Side-chain changes in a minibinder against an HI0074 family protein

The target was a bacterial nucleotidyltransferase substrate binding protein of the HI0074 family. Its site was a stretch of helical surface and a neighbouring loop, where small and hydrophobic side chains lay among charged ones.

Target sequence: MTMNVSNQKLQDVWRECQRHVHHLRHALQSLEPELPLSGGRLAELDDEAVQDLDQFVLRFGKLQDAIGGRLLPAVLGYLQEPYEDRPMLDKLNRLEKLGYLPDVERWQELRAIRNRFAHDYPDDHEKNAALLNVAVESVTELVELLKRIEQKLDLPPLEEA

Starting minibinder, 63 residues: SEEKKKQLKEEAITYRKNGEVFLGEFIKAVESGEEDVEELKILLRAAKRFFKKMGERLEEYLQ

Here is the predicted structure of the unmutated complex.
């Protein structure tokens, strides 16, 4: 992959991540008075708050998919690291060694939580609240990861002032 | 303030309940014969994270 193509792939996925972060922040601002969610409070949300929650869940999944499936591989491509054909775990381990991904185990935990969260709304409000609070906390970690990449690669600002 | 202490207590109770959810899921998975160590580690770490958050709120409450 040539340097120009690698840079274009990185910039394209970076813009995608910027959009997802924007929509996540918007949904979280609407939900902020309710955080951290309790099972009782979750059960009492009105339709508008449920819509905000659904948007948050959607964008949380999309951001994590964009980071794991496209951004992290694109960083390696941009750095001319020969990992295109390597398993994802090898890519993650290399990015950790290079200082881009601070903790591979934590990243994989976040992905597993995202998988449990998608489309699993059992009647147990306390379980739902626990899963949602994990996802909300995880946004801060994802933004910190993105800001680390932004700084190391001098990418456009993740969030506009 | 009394308002801040009330908030810290409510958050600690919520984080305790969150930790108990993940600990309970961990125990259920073990009892049902779950052999995926990664899945078990994820549940345990989530529980520990919330119990740590509970502890942080309670420490601030005591200040």
């Amino acid at each position: 992959m040539t340097m120009n193509v690698s840079n274009q792939k990185l910039q394209d996925v970076w813009r995608e991540c910027q959009r997802h972060v924007h929509h996540l922040r918007h949904a979280l601002q609407s939900l902020e008075p309710e955080l951290p969610l309790s099972g009782g409070r979750l059960a009492e949300l009105d339709d508008e708050a449920v819509q905000d929650l659904d948007q948050f869940v959607l964008r949380f999944g999309k951001l994590q998919d964009a980071i794991g499936g496209r951004l992290l591989p694109a960083v390696l491509g941009y750095l001319q690291e020969p990992y295109e054909d390597r398993p994802m775990l090898d890519k993650l381990n290399r990015l950790e060694k290079l200082g881009y991904l601070p903790d591979v185990e934590r990243w994989q935990e976040l992905r597993a939580i995202r998988n449990r969260f998608a489309h699993d709304y059992p009647d147990d409000h306390e379980k739902n609240a626990a899963l949602l609070n994990v996802a909300v906390e995880s946004v801060t970690e994802l933004v910190e990861l993105l800001k680390r990449i932004e700084q190391k690669l001098d990418l456009p600002p993740l969030e506009e002032a | 303030s009394e308002e801040k202490k009330k908030q810290l207590k409510e958050e600690a109770i919520t984080y305790r309940k969150n930790g108990e959810v993940f600990l309970g899921e961990f125990i259920k998975a073990v009892e049902s014969g779950e052999e995926d160590v990664e899945e078990l580690k994820i549940l345990l770490r989530a529980a520990k994270r919330f119990f740590k958050k509970m502890g942080e709120r309670l420490e601030e409450y005591l200040q």

Every structure and binding effect described here was computed, with none measured in the lab.

The binder's first helix lay against the target loop at Pro36 and Ser38 and against the target helix running from Glu126 to Val134. Its second helix met the target between Glu105 and Arg116, and again around Val134 and Glu137. Each variant was compared with the working design, the best one up to that point.

Changing Arg45 to Leu, in the binder's second helix, gave a predicted loss. The arginine had formed a salt bridge with target Glu105 and rested against Glu109. Leucine offers no charge to either acid, but the variant could not be placed reliably on the target, so the cause remained uncertain.

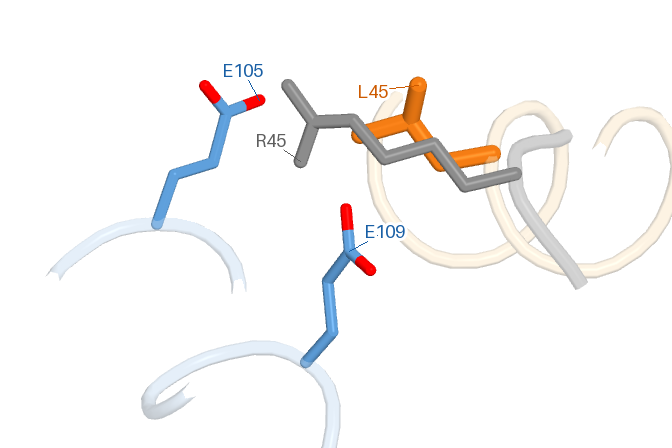
Arg45 to Leu near target Glu105 and Glu109, with the old side chain in gray, the new one in orange and target residues in blue. Throughout, dashed lines are the polar contacts of just the one model drawn; a bond that most other predictions lack is treated as absent in the text.

A variant pairing Phe50 to Glu with Lys53 to His was predicted to bind more weakly. Phe50 had covered target Asn133 and Val134, while Lys53 had made a salt bridge with target Glu137. No dependable pose emerged. An acid on a hydrophobic patch and a mostly neutral histidine facing a glutamate could both have contributed.

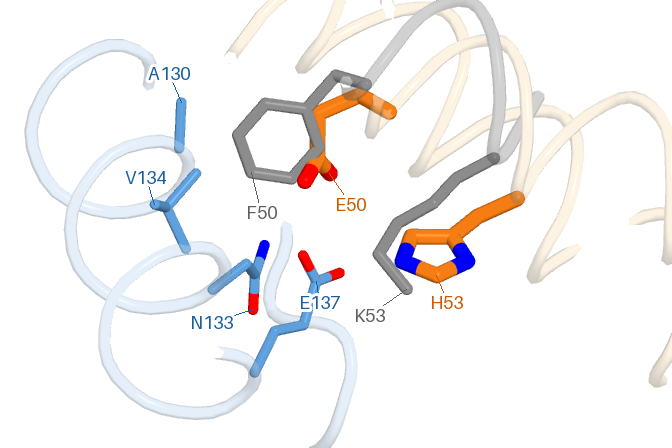
Phe50 to Glu and Lys53 to His, with target Ala130, Asn133, Val134 and Glu137.

Ile42 to Tyr was expected to hurt. The isoleucine had sat against target Glu109 and Ala112, and a large aromatic ring may not have fitted there, although the new arrangement was too uncertain to confirm this.

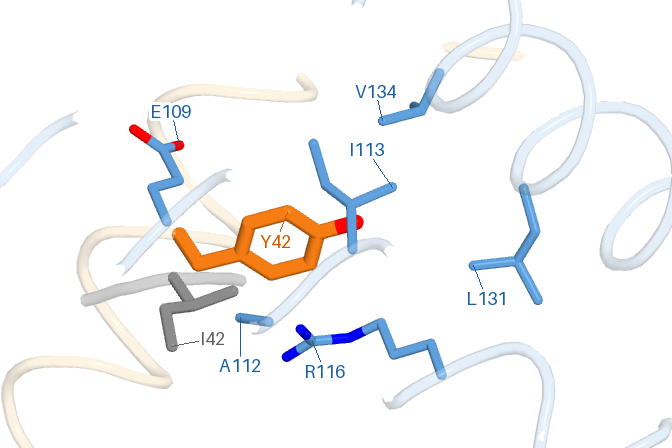
Ile42 to Tyr among target Glu109, Ala112, Ile113 and Arg116.

In the first helix, Val21 to Thr produced a predicted loss, leaving the starting sequence as the working design. Valine had nestled against target Glu126, Lys127 and Ala130. Threonine has nearly the same shape but swaps a methyl for a hydroxyl, which may have been costly to bury. There was no trustworthy pose to check that against.

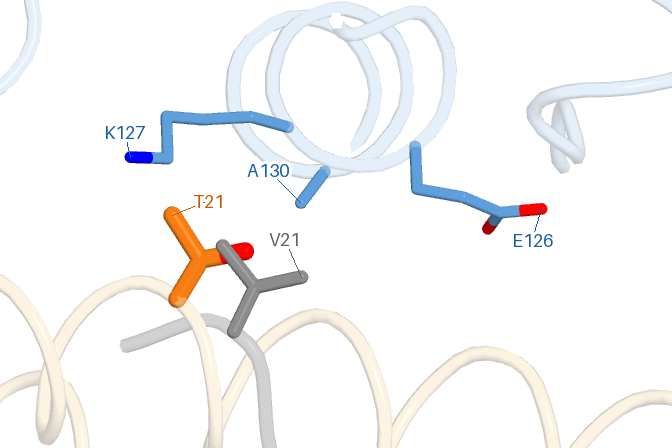
Val21 to Thr beside target Glu126, Lys127 and Ala130.

Glu10 to Tyr and Ile42 to Thr together brought a large predicted gain, and both entered the working design. Glu10 had made no lasting contact. The tyrosine lay against target Pro36, Ser38 and Arg41, hydrogen bonding to the backbone of Pro36 and Ser38 and to the side chains of Ser38 and Arg41. Binder residue 42 moved from target Glu109 and Ala112 to Ile113. Elsewhere, binder Glu25 gained a salt bridge with target Arg116, and binder Arg49 stopped leaning on target Arg106.

A ring tipped with a hydroxyl suits a loop with exposed backbone, so the tyrosine seemed the likelier source of the gain, but neither change was tested alone.

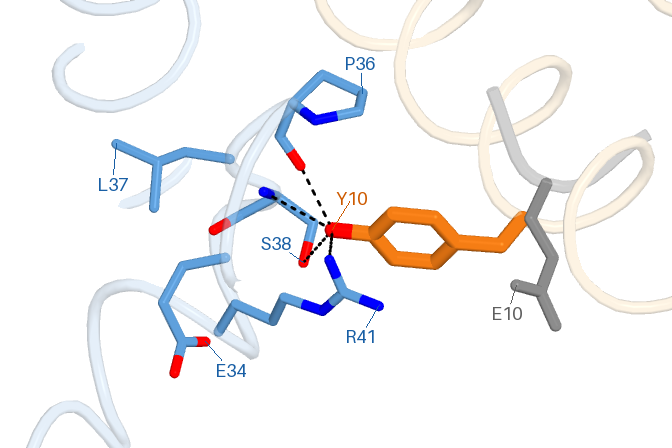
Glu10 to Tyr with target Glu34, Pro36, Leu37, Ser38 and Arg41.

With Glu25 changed to Lys, the binder was predicted to bind far more weakly. This first-helix glutamate had paired with both Arg116 and Lys127 of the target. The lysine found no stable partner, and binder Val21 lost touch with target Glu126. Reversing the charge probably turned attraction into repulsion.

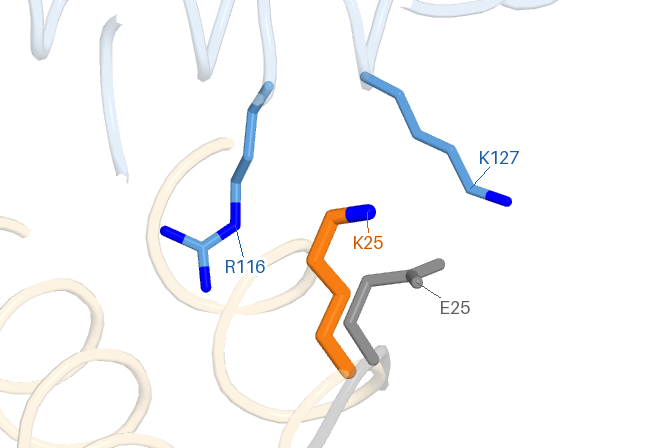
Glu25 to Lys facing target Arg116 and Lys127.

Lys17 to Tyr, also in the first helix, led to a large predicted loss. The lysine had only grazed target Glu126, whereas the tyrosine packed against it, and binder Arg49 gained a salt bridge with target Glu141. These added contacts did not explain the result, though removing a positive charge near Glu126 may have mattered.

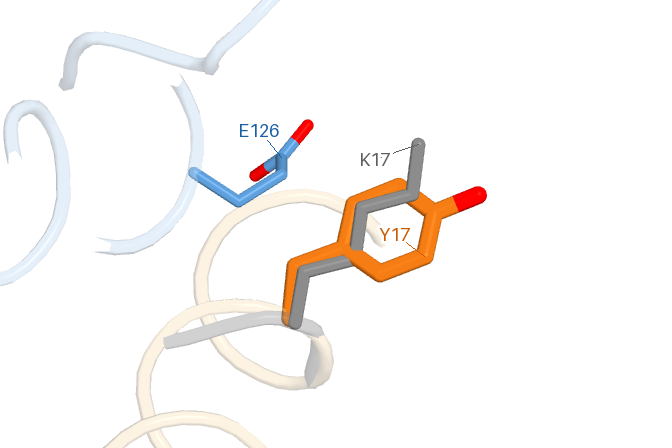
Lys17 to Tyr next to target Glu126.

The variant with Glu38 changed to Ile was expected to be a stronger binder and became the working design. This second-helix glutamate had sat close to target Glu105, acid against acid. Isoleucine instead settled onto target Glu105, Gln108 and Glu109. Binder Lys41 now packed against Glu105 and formed a salt bridge with it, while binder Thr42 reached target Ala112. The change probably relieved repulsion while covering the nonpolar stems of those target side chains.

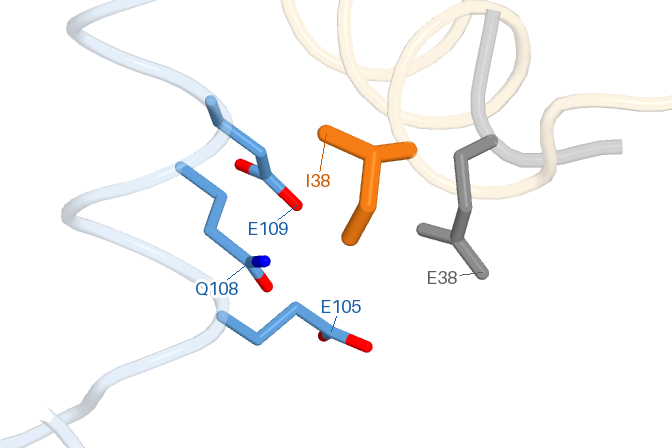
Glu38 to Ile with target Glu105, Gln108 and Glu109.

Arg45 to Ser left predicted binding about the same and was not kept. The arginine had by then been forming salt bridges with target Glu105 and Glu109, while serine only brushed Arg106 and Glu109. Those bridges apparently added little here, so lost charge alone was a doubtful explanation for the earlier leucine result.

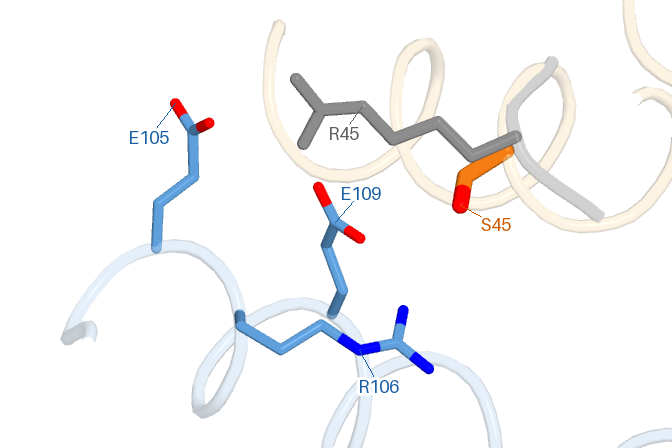
Arg45 to Ser near target Glu105, Arg106 and Glu109.

Changing Gln7 to Arg made no real difference to predicted binding, and the glutamine stayed. Neither side chain, near the start of the first helix, held a consistent contact with the target.

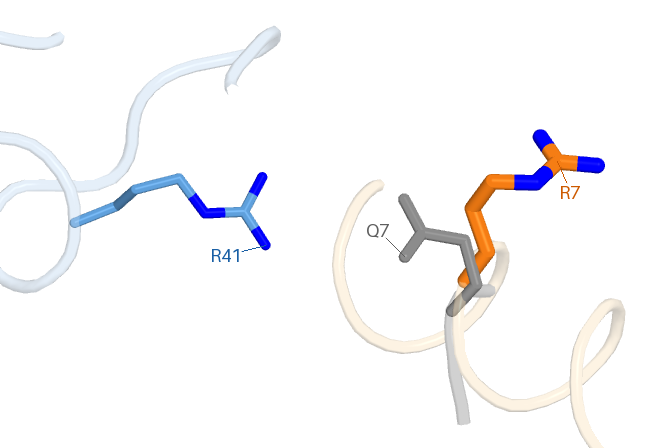
Gln7 to Arg, shown with target Arg41.

A variant combining Tyr15 to Ser, Phe22 to Tyr and Arg45 to Ser was expected to be a much weaker binder. Ser15 gave up the contact with target Pro36. Tyr22 still lay on target Ala130 and Val134 and hydrogen bonded to the Ala130 backbone, but lost Leu131. Ser45 again dropped its salt bridges. Packing also disappeared between binder Thr14 and target Ser38, and between binder Lys53 and target Glu137. Since Ser45 alone had been neutral, suspicion fell on positions 15 and 22, whose effects could not be separated.

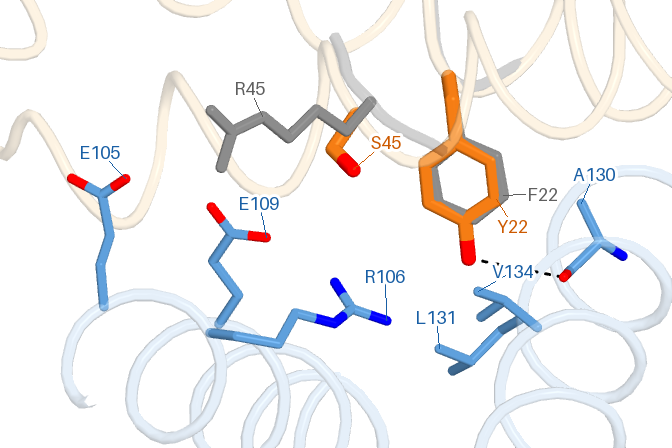
Phe22 to Tyr and Arg45 to Ser, with target Glu105, Arg106, Glu109, Ala130, Leu131 and Val134.

Ile38 to Gly with Thr42 to Asn came out as a predicted loss. Glycine abandoned the packing on target Glu105, Gln108 and Glu109, and binder Lys41 lost its hold on Glu105. Asn42 touched target Glu109 in place of Ala112 and Ile113. Both changes gave up nonpolar contact, and glycine may also have loosened the helix.

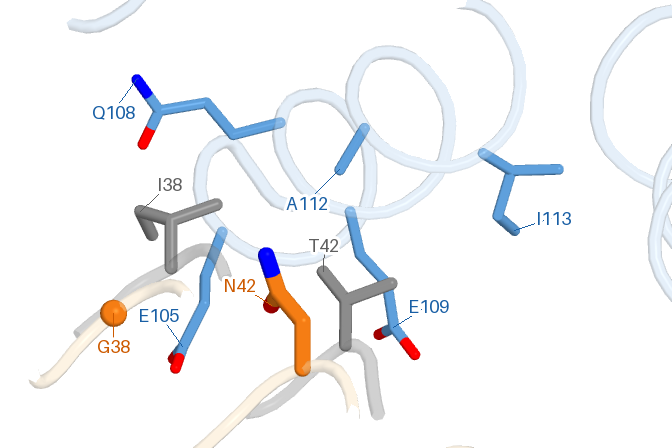
Ile38 to Gly and Thr42 to Asn, with target Glu105, Gln108, Glu109, Ala112 and Ile113.

Together, Asn18 to Ile, Lys41 to Tyr and Phe50 to Asn were expected to hurt. Ile18 touched target Ala130 and Asn133 without the former hydrogen bond to Asn133. Tyr41 traded the salt bridge with target Glu105 for a faint contact with Glu109. Asn50 scarcely reached target Val134, where phenylalanine had covered Asn133, Val134 and Glu137. Any of these could have accounted for the loss.

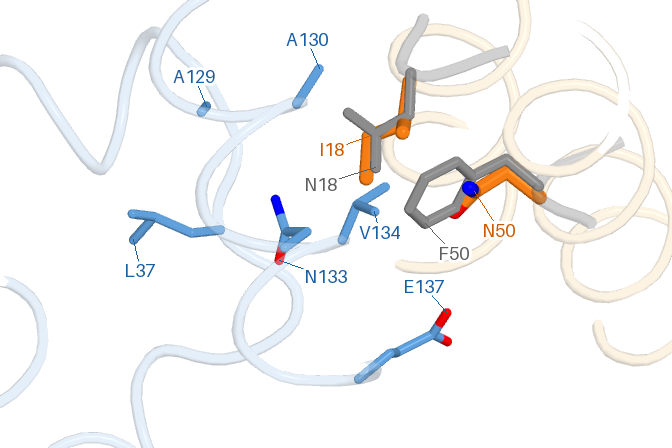
Asn18 to Ile and Phe50 to Asn around target Ala130, Asn133, Val134 and Glu137.

Leu43 to Gln, in the second helix, was predicted to be roughly neutral and was not adopted. Both side chains rested against target Arg116, suggesting that this contact tolerated a polar residue of similar size.

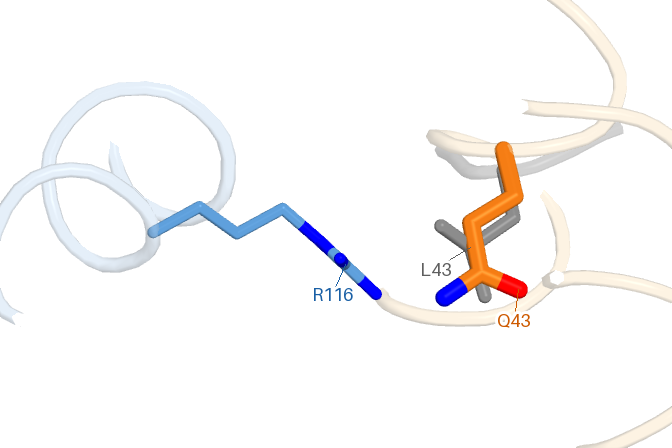
Leu43 to Gln beside target Arg116.

After Asn18 was changed to Ala, the design was predicted to bind more weakly. Asparagine had packed against target Ala130 and hydrogen bonded to Asn133, whereas alanine only skimmed Ala130 and Val134. The binder shifted: its Tyr15 picked up target Val134 and Glu137, while its Tyr10 lost hydrogen bonds to target Pro36, Ser38 and Arg41. Asn18 therefore seemed to help hold the first helix in position.

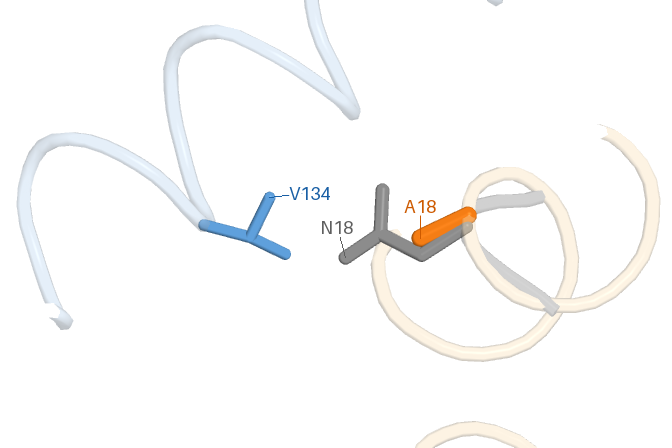
Asn18 to Ala near target Val134, with the old binder overlaid on the new pose.

A variant carrying Phe22 to Met, Arg49 to Leu and Lys53 to Arg was predicted to bind more tightly, and all three were kept. Met22 retained target Leu131 and Val134 but let go of Ala130. Leu49 replaced a salt bridge to target Glu137 with packing, while Arg53 preserved the lysine's packing and salt bridge there. Elsewhere, salt bridges vanished between binder Lys17 and target Glu126 and between binder Arg45 and target Glu105. The contacts offered no clear reason for the gain, and no single change could be credited.

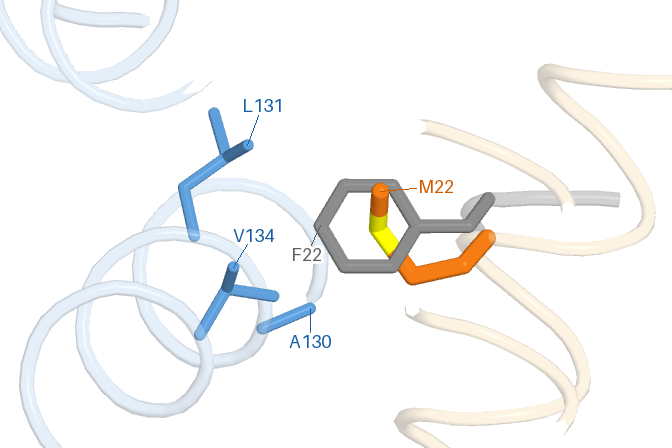
Phe22 to Met with target Ala130, Leu131 and Val134.

That variant was the best overall, predicted to bind far more tightly than the start and with a confidently modelled interface. It carried Glu10 to Tyr, Phe22 to Met, Glu38 to Ile, Ile42 to Thr, Arg49 to Leu and Lys53 to Arg.

Final sequence: SEEKKKQLKYEAITYRKNGEVMLGEFIKAVESGEEDVIELKTLLRAAKLFFKRMGERLEEYLQ

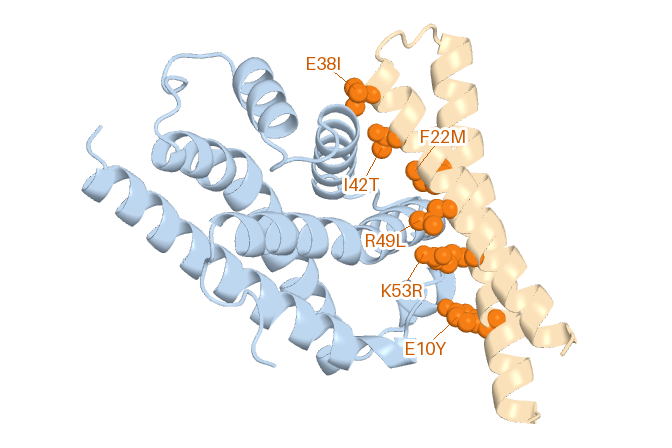
The whole final complex, with the target in pale blue, the binder in pale orange and side chains that differ from the start as orange spheres.

On the binder's first helix, the predictions favored designs with tyrosine at 10 against the target loop, asparagine at 18 to hydrogen bond with target Asn133, and an acid at 25 between target Arg116 and Lys127. They also favored keeping Lys17 and nonpolar side chains at 21 and 22, with less direct support for Tyr15.

On the second helix, the favored designs had isoleucine at 38 and lysine at 41 facing target Glu105, a compact threonine at 42, hydrophobic residues at 49 and 50, and a positive charge at 53 for target Glu137. Of these choices, only Ile38 was tested alone. Binder positions 7 and 43 tolerated the changes tried, and 45 accepted serine, though leucine fared worse in an earlier design. The predictions argued against like charges at 25 and 38, tyrosine at 17 or 42, and smaller or more polar side chains over the target's nonpolar patches.